# Side chain by side chain: a minibinder against a haloacid dehalogenase

The site on this haloacid dehalogenase from Thermodesulfobacteriota poses a mixed chemical problem. Leucines, phenylalanines and prolines lie among charged side chains and exposed loop backbone, so a binder has to cover greasy surface while compensating any polar groups it takes away from water.

The target sequence: MRIEPSAIGFDIDGVVADTTEAFIRILNKKYGISGITAADIVEFDVCQCLNIEPEIVEGTFAALLTDPVAAEMRPLPGAVSVLQRLGRQAPLTFITARPLRRPIADWLSHVLGRGTFQNSNLIAMGDHDGKARHIRKAGLNYFVDDRYETCVELETKEDITPLVFTQPWNKGRHQLQSVSSWLEIAQLCHL

The starting design, a 64-residue helical minibinder: MTRKDQMVSAFTEFLQEWDEKGGPYESFKALLKAFQKEKGFKLDEDDEEELQEVYRAVILRAFQ

Here is the predicted structure of the unmutated complex.
Amino acid sequence: MRIEPSAIGFDIDGVVADTTEAFIRILNKKYGISGITAADIVEFDVCQCLNIEPEIVEGTFAALLTDPVAAEMRPLPGAVSVLQRLGRQAPLTFITARPLRRPIADWLSHVLGRGTFQNSNLIAMGDHDGKARHIRKAGLNYFVDDRYETCVELETKEDITPLVFTQPWNKGRHQLQSVSSWLEIAQLCHL
Amino acid sequence: MTRKDQMVSAFTEFLQEWDEKGGPYESFKALLKAFQKEKGFKLDEDDEEELQEVYRAVILRAFQ
Repeated sequence: MRIEPSAIGFDIDGVVADTTEAFIRILNKKYGISGITAADIVEFDVCQCLNIEPEIVEGTFAALLTDPVAAEMRPLPGAVSVLQRLGRQAPLTFITARPLRRPIADWLSHVLGRGTFQNSNLIAMGDHDGKARHIRKAGLNYFVDDRYETCVELETKEDITPLVFTQPWNKGRHQLQSVSSWLEIAQLCHL
Repeated sequence: MTRKDQMVSAFTEFLQEWDEKGGPYESFKALLKAFQKEKGFKLDEDDEEELQEVYRAVILRAFQ
């Protein structure tokens, strides 16, 4: 299978961004909570799998949503390199459930570089519903997302092929096509 | 459409406008004061509690 660089779009958290790593690090640094690993986060909604006060979870996510650059959120391994190579062939498209466009746009520009990000499309939807509409409007046929419920919904669309980015919270919970790394994305795009 | 529905709708719109113009994200209370000033809502304690839940839903939506 070969995916044209112009035909694929990406979620951000759990696909481009190692949001889980940043969340765990802030829990420790700001709230003194230790002993949590990425493997412990087996639900997309962390309140369902971690015994942490909701106010602490809220405060940690607020830092990641409002200023991910200052929070030192890191890209997943290989994401920057592969995205820069894809961006040289076609404008990148990012579609996210994040409600705040500017903070995540600043973060993408920071990690990808202004040259790569400047020509990219970014849609901050503010909810998980309706990604299919944005995928179609952008002319995409493939979309990479770590939320398996989103990918299940996208699979019902004949013109969209979701690719689940494998994470602890989706592993073993679906039968959809998946990728486990940015190397696999690069291979599918024949980079 | 009730007054509370109008308030919640206006607050949601305010958050989007605030983000677009580069408004700071310092705290919920700071955002609430800016909302009251720009949209002209007078808020009682019950209103503030309801808007805090809306704010939490907006902030956490990406991770739920």

All structures and binding changes here are computed by a model that judges each variant's interface, and none is measured. Each trial modifies the running best, initially the starting design, and is compared with it.

## Trial 1: Asp19Glu

Binder Asp19, in helix 1, rests against target Leu100 and hydrogen-bonds to the backbone of target Arg101 and Arg102. The Asp19Glu variant is predicted to lose affinity for the target.

The model cannot place it reliably. Since the charge is unchanged, the extra methylene may push the carboxylate past its backbone partners.

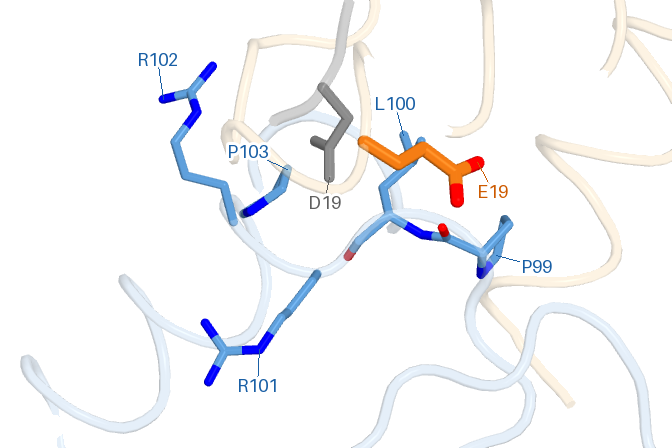
Asp19Glu laid onto the earlier pose, with the old side chain gray, the new one orange and target residues Pro99 to Pro103 blue. Here and below, any dashes link polar atoms that lie close in one sampled model; the discussion ignores those that don't recur across predictions.

## Trial 2: Tyr25Met/Arg61Lys

Binder Tyr25, in a loop, touches target Thr66, Leu100 and Pro103. Binder Arg61, in helix 3, hydrogen-bonds to the backbone of target Gly126, lies against Asp127 and bonds to His128 through its own backbone. With Tyr25Met/Arg61Lys, the modelled association seems to deteriorate.

No dependable pose emerges. Losing the aromatic ring or the guanidinium group could each be responsible.

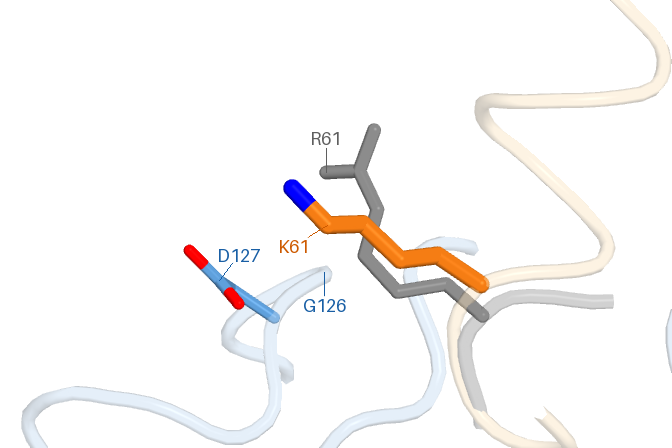
Arg61Lys beside target Gly126 and Asp127.

## Trial 3: Phe63Ile

Binder Phe63, at the end of helix 3, sits among target Asp13, Thr19, Phe61 and Leu65. After Phe63Ile, the binder is expected to hold the target more loosely than the running best does.

The new contacts are uncertain. Isoleucine is still hydrophobic, but its short, branched shape probably cannot fill the space of a flat ring.

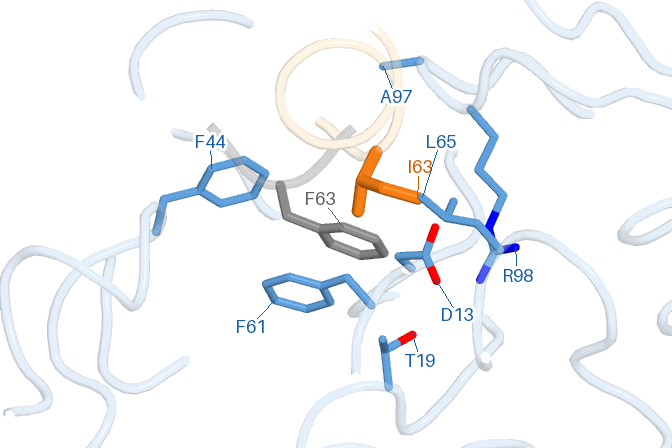
Phe63Ile laid onto the earlier pose, among target Asp13, Thr19, Phe61 and Leu65.

## Trial 4: Asp19Leu

This substitution removes the binder carboxylate that bonds to the backbone of target Arg101 and Arg102, next to Leu100. As far as predicted binding goes, Asp19Leu is neutral, and it is not carried forward.

The pose shifts, with Leu19 against target Leu65 and Leu100. Binder Tyr55 reaches target Glu58, and binder Ala62 gains target Leu65 and a backbone hydrogen bond with Arg98. Meanwhile binder Tyr25 leaves target Thr66 and Leu100, and binder Val58 leaves target Pro99. The gains plausibly offset the losses, with leucine offering a nonpolar trade that glutamate cannot.

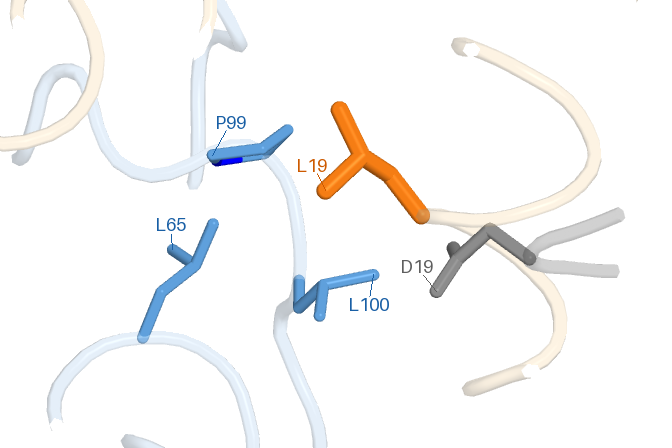
Asp19Leu near target Leu65, Pro99 and Leu100, with the old binder laid onto the new pose.

## Trial 5: Ala62Phe

Binder Ala62, in helix 3, tucks against target Ala97 and Arg98. The Ala62Phe variant's computed affinity for the target decreases.

The model settles on no clear arrangement. A likely reason is that the helix runs too close to this target loop to admit a phenyl ring.

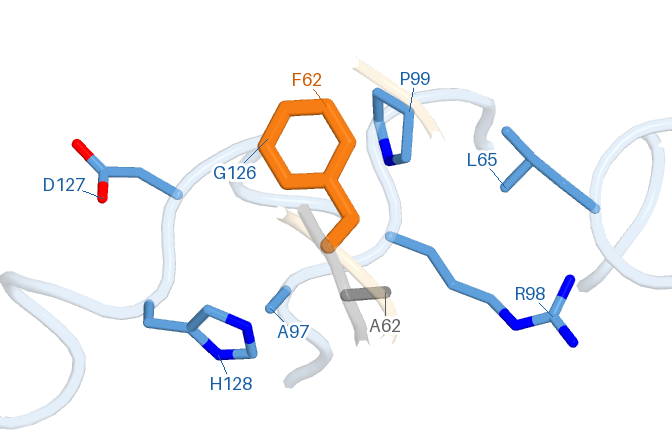
Ala62Phe among target Leu65, Ala97 to Pro99 and Gly126 to His128.

## Trial 6: Ile59Pro

Binder Ile59, in helix 3, contacts the target's Ala62 and Leu65. With proline in its place, predicted binding suffers.

There is no trustworthy pose to inspect. Proline lacks the amide hydrogen that a helix needs, so it may distort the segment carrying binder Phe63 as well as removing nonpolar surface.

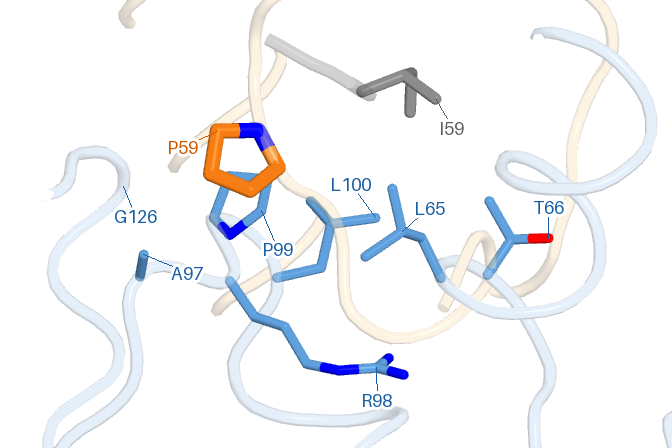
Ile59Pro laid onto the earlier pose, near target Leu65, Thr66 and Ala97 to Leu100.

## Trial 7: Phe63Gly

Here the binder gives up the entire side chain that meets target Asp13, Thr19, Phe61 and Leu65. The Phe63Gly variant is expected to lose affinity.

Its placement is unresolved. Glycine presumably leaves the pocket empty and may also fray the end of the helix.

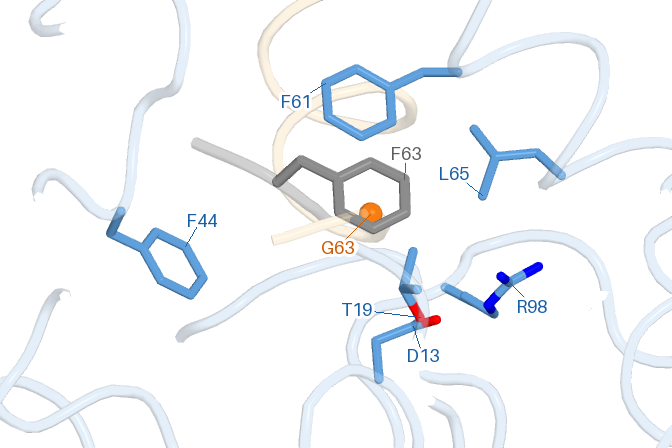
Phe63Gly facing target Asp13, Thr19, Phe44, Phe61 and Leu65.

## Trial 8: Val8Met/Asp19Leu

Binder Val8, in helix 1, has no consistent target contact, while Asp19 engages target Leu100 to Arg102. With Val8Met/Asp19Leu, the modelled association seems to hold, and the starting design remains the running best.

Met8 finds no steady partner on the target either, and Leu19 touches target Leu100. In the shifted pose, binder Ala62 makes a backbone bond with target Arg98, and binder Phe63 adds target Leu64 and Arg98. Binder Tyr25 and Val58 lose the same contacts as in trial 4, so the changes may again cancel.

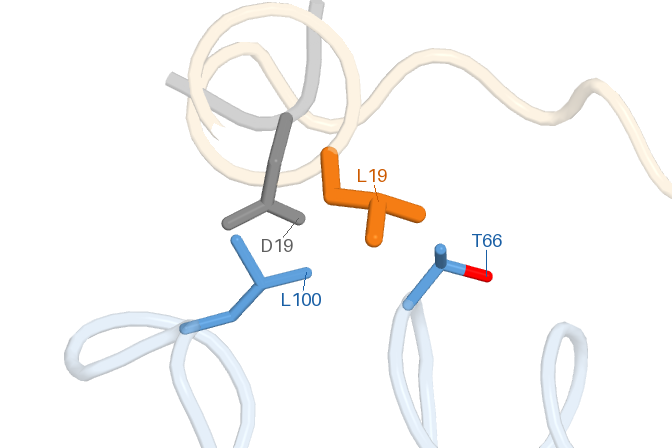
Asp19Leu near target Thr66 and Leu100, with the old binder laid onto the new pose.

## Trial 9: Gln52Arg/Ile59Val

Both positions lie in binder helix 3, where Gln52 makes no lasting target contact and Ile59 meets target Ala62 and Leu65. After Gln52Arg/Ile59Val, the binder is predicted to grip more loosely than the running best.

The complex is too uncertain to read. Valine's shorter reach or the added positive charge may be at fault, and this pair cannot separate them.

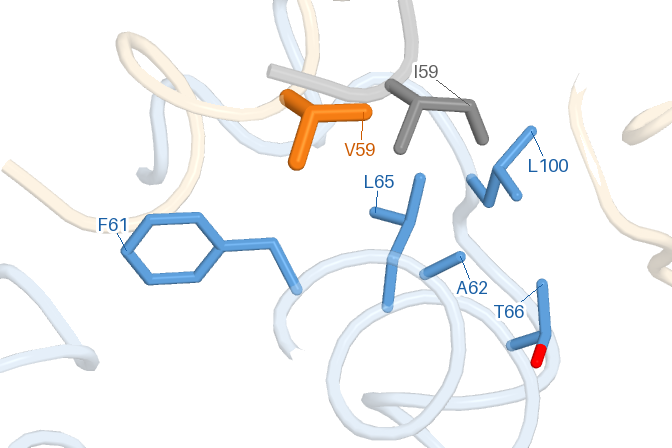
Ile59Val beside target Phe61, Ala62 and Leu65.

## Trial 10: Phe63Trp

This substitution enlarges the binder ring lying among target Asp13, Thr19, Phe61 and Leu65. For computed binding, Phe63Trp is detrimental.

No convincing pose results. With isoleucine and glycine also unfavorable, the pocket appears to select for phenylalanine's size and shape.

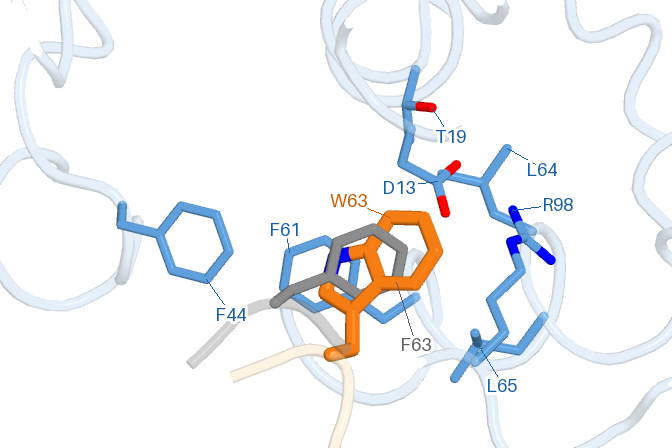
Phe63Trp among target Asp13, Thr19, Phe61, Leu64 and Leu65.

## Trial 11: Val8Met

Binder Val8, which has no regular contact with the target, now changes alone. The Val8Met variant's predicted affinity increases greatly, and it becomes the running best.

Met8 itself still makes no steady contact, but the pose shifts. Along helix 1, binder Thr12 gains target Gly126, and binder Leu15 gains target Pro99 and Leu100. Binder Tyr25, Val58 and Ile59 let go of target Leu100, Pro99 and Ala62, respectively.

The effect looks indirect: methionine may alter the binder's own packing so that helix 1 sits better on the target loops. Trial 8 includes the same substitution without the gain, which suggests that the benefit depends on keeping Asp19.

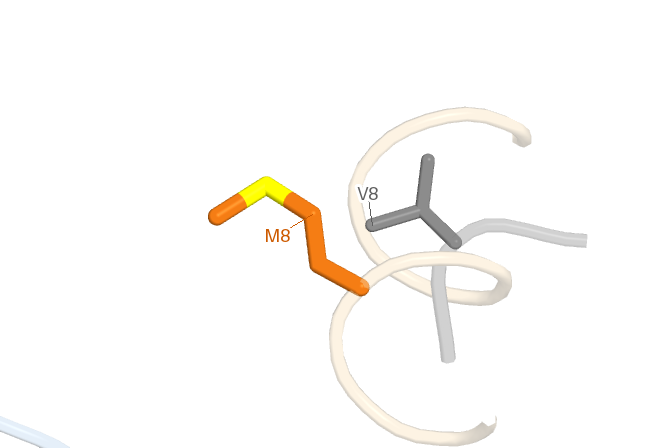
Val8Met with the old binder laid onto the new pose and no target residue close enough to draw.

## Trial 12: Gln52Arg

In the running best, which now carries Met8, binder Gln52 hydrogen-bonds to target Glu58. With Gln52Arg, modelled binding suffers badly.

Arginine beside a glutamate looks attractive on paper, yet the model finds no reliable pose. The contacts do not explain this, although the longer side chain might compete with binder Arg56 for target Glu58.

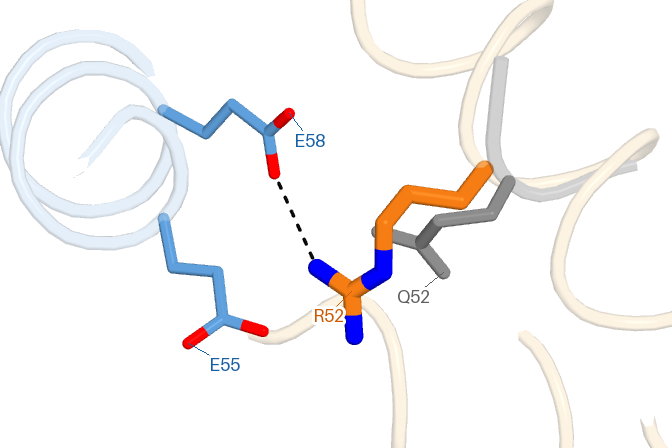
Gln52Arg near target Glu55 and Glu58.

## Trial 13: Gln52Tyr/Ala62Leu

Binder Gln52 bonds to target Glu58, while binder Ala62 now touches target Leu65 and shares a backbone hydrogen bond with Arg98. The Gln52Tyr/Ala62Leu variant is predicted to lose a great deal of affinity.

Its contacts cannot be assigned. Crowding at position 62 would agree with Ala62Phe, but position 52 is also sensitive, so either substitution could contribute.

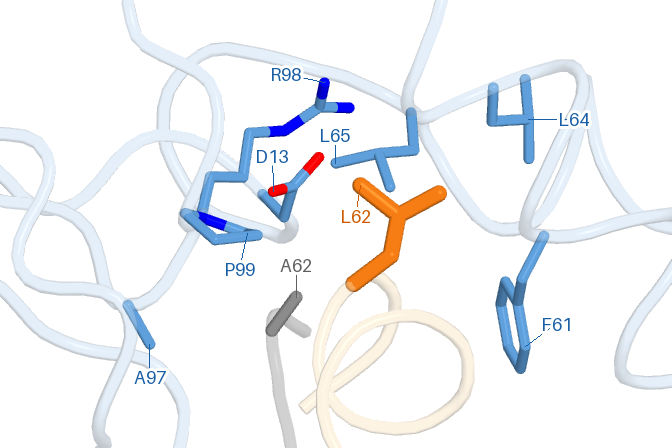
Ala62Leu near target Leu64, Leu65 and Ala97 to Pro99.

## Trial 14: Gln16Phe/Tyr25Leu

Binder Gln16, in helix 1, lies on target Pro99 and bonds to the backbone of Ala124 and Met125. Binder Tyr25 rests on target Arg102 and Pro103 and bonds to Asp106. With Gln16Phe/Tyr25Leu, the computed association seems to deteriorate sharply.

The binder has no well-defined position. Neither new side chain can form those hydrogen bonds, a plausible cause, though their separate costs are unknown.

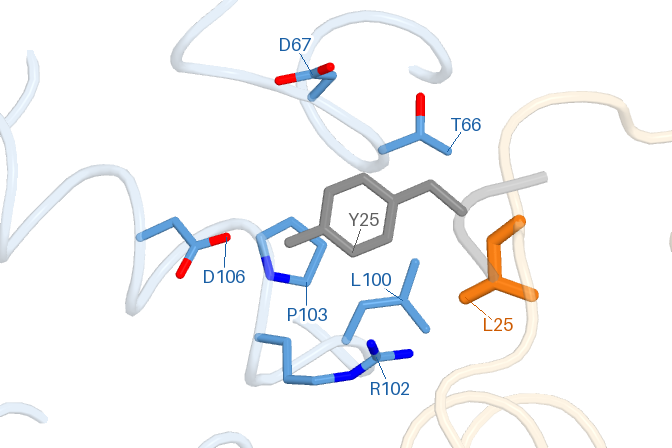
Tyr25Leu laid onto the earlier pose, near target Arg102, Pro103 and Asp106.

## Trial 15: Arg61His

Binder Arg61 bonds to the backbone of target Gly126 and lies along Asp127 and His128. After Arg61His, the binder is expected to hold on more loosely than the running best.

His61 retains only target His128. The backbone of binder Gln64 gains a bond to target Lys131, while binder Phe63 loses target Arg98. Histidine is probably too short to span this loop as arginine does.

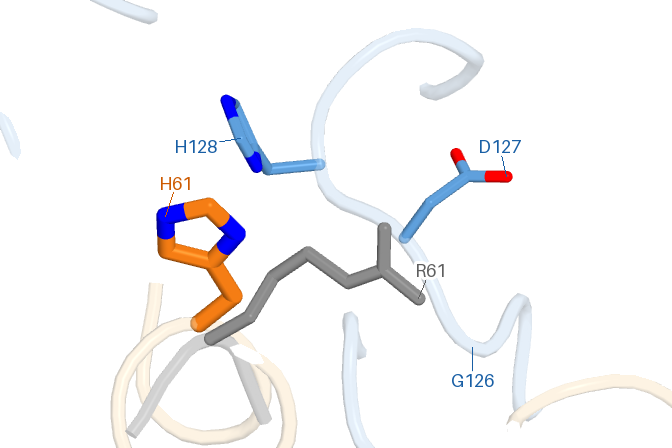
Arg61His beside target Gly126, Asp127 and His128.

## Trial 16: Ala62Ser/Gln64Glu

Binder Ala62 meets target Leu65 and the Arg98 backbone. The binder's terminal Gln64 touches target Phe44, His128 and Arg147, and hydrogen-bonds to His128. As far as predicted binding goes, Ala62Ser/Gln64Glu is beneficial, and both substitutions join Met8 in the running best.

Ser62 preserves alanine's contacts. Glu64 keeps glutamine's, adding a salt bridge with target Arg147 and a bond from its backbone to Lys131. Binder Tyr25 gains a bond to the target Arg102 backbone, while binder Phe28 and Phe63 lose target Thr66 and Arg98, respectively. The salt bridge is a plausible contributor, with serine small enough to fit, but neither substitution is tested alone.

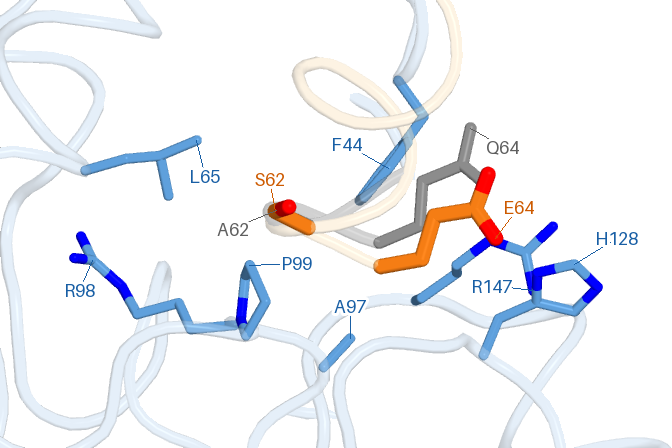
Ala62Ser/Gln64Glu among target Phe44, Leu65, Arg98, His128 and Arg147.

## Trial 17: Phe28Leu

Binder Phe28, in helix 2, bridges target Leu65 and Leu100. The Phe28Leu variant's computed affinity decreases steeply.

Leu28 makes no consistent target contact, and binder Leu15 also loses target Leu100. The ring likely completes a hydrophobic cluster that leucine cannot reach.

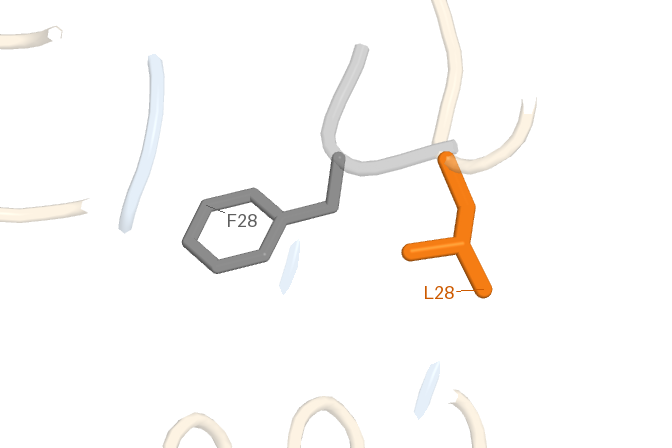
Phe28Leu with the old binder laid onto the new pose and no target residue near enough to draw.

## What this target wants from a binder

The overall best design is Val8Met/Ala62Ser/Gln64Glu, which has a confidently modelled interface and is predicted to bind far better than the start.

Its sequence: MTRKDQMMSAFTEFLQEWDEKGGPYESFKALLKAFQKEKGFKLDEDDEEELQEVYRAVILRSFE

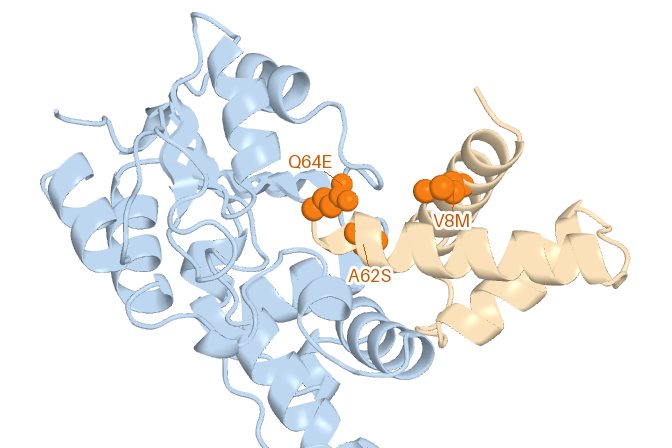
The whole final complex, with the target pale blue, the binder pale orange and the Val8Met/Ala62Ser/Gln64Glu side chains as orange spheres.

The predictions favor a hydrophobic center built around target Phe61, Leu65 and Leu100. The binder supplies phenylalanines at 28 and 63, supported by Leu15, Ile59 and Leu60. Away from the contact surface, methionine at binder position 8 appears to help seat helix 1.

Around that center, they favor polar side chains with suitable reach: binder Asp19 for the target backbone at Arg101 and Arg102, binder Arg61 for target Gly126 to His128, and binder Gln52 and Arg56 near target Glu58. Binder Gln16 and Tyr25, and Ser62 together with an acidic residue 64 facing target Arg147, are also favored, though that evidence comes from paired substitutions.

They disfavor bulk at binder position 62, proline at 59, arginine at 52, glutamate at 19, a smaller or larger side chain at 63, and shorter replacements at 28 or 61. Even conservative substitutions can cost predicted affinity here, so length and shape deserve as much attention as chemical class.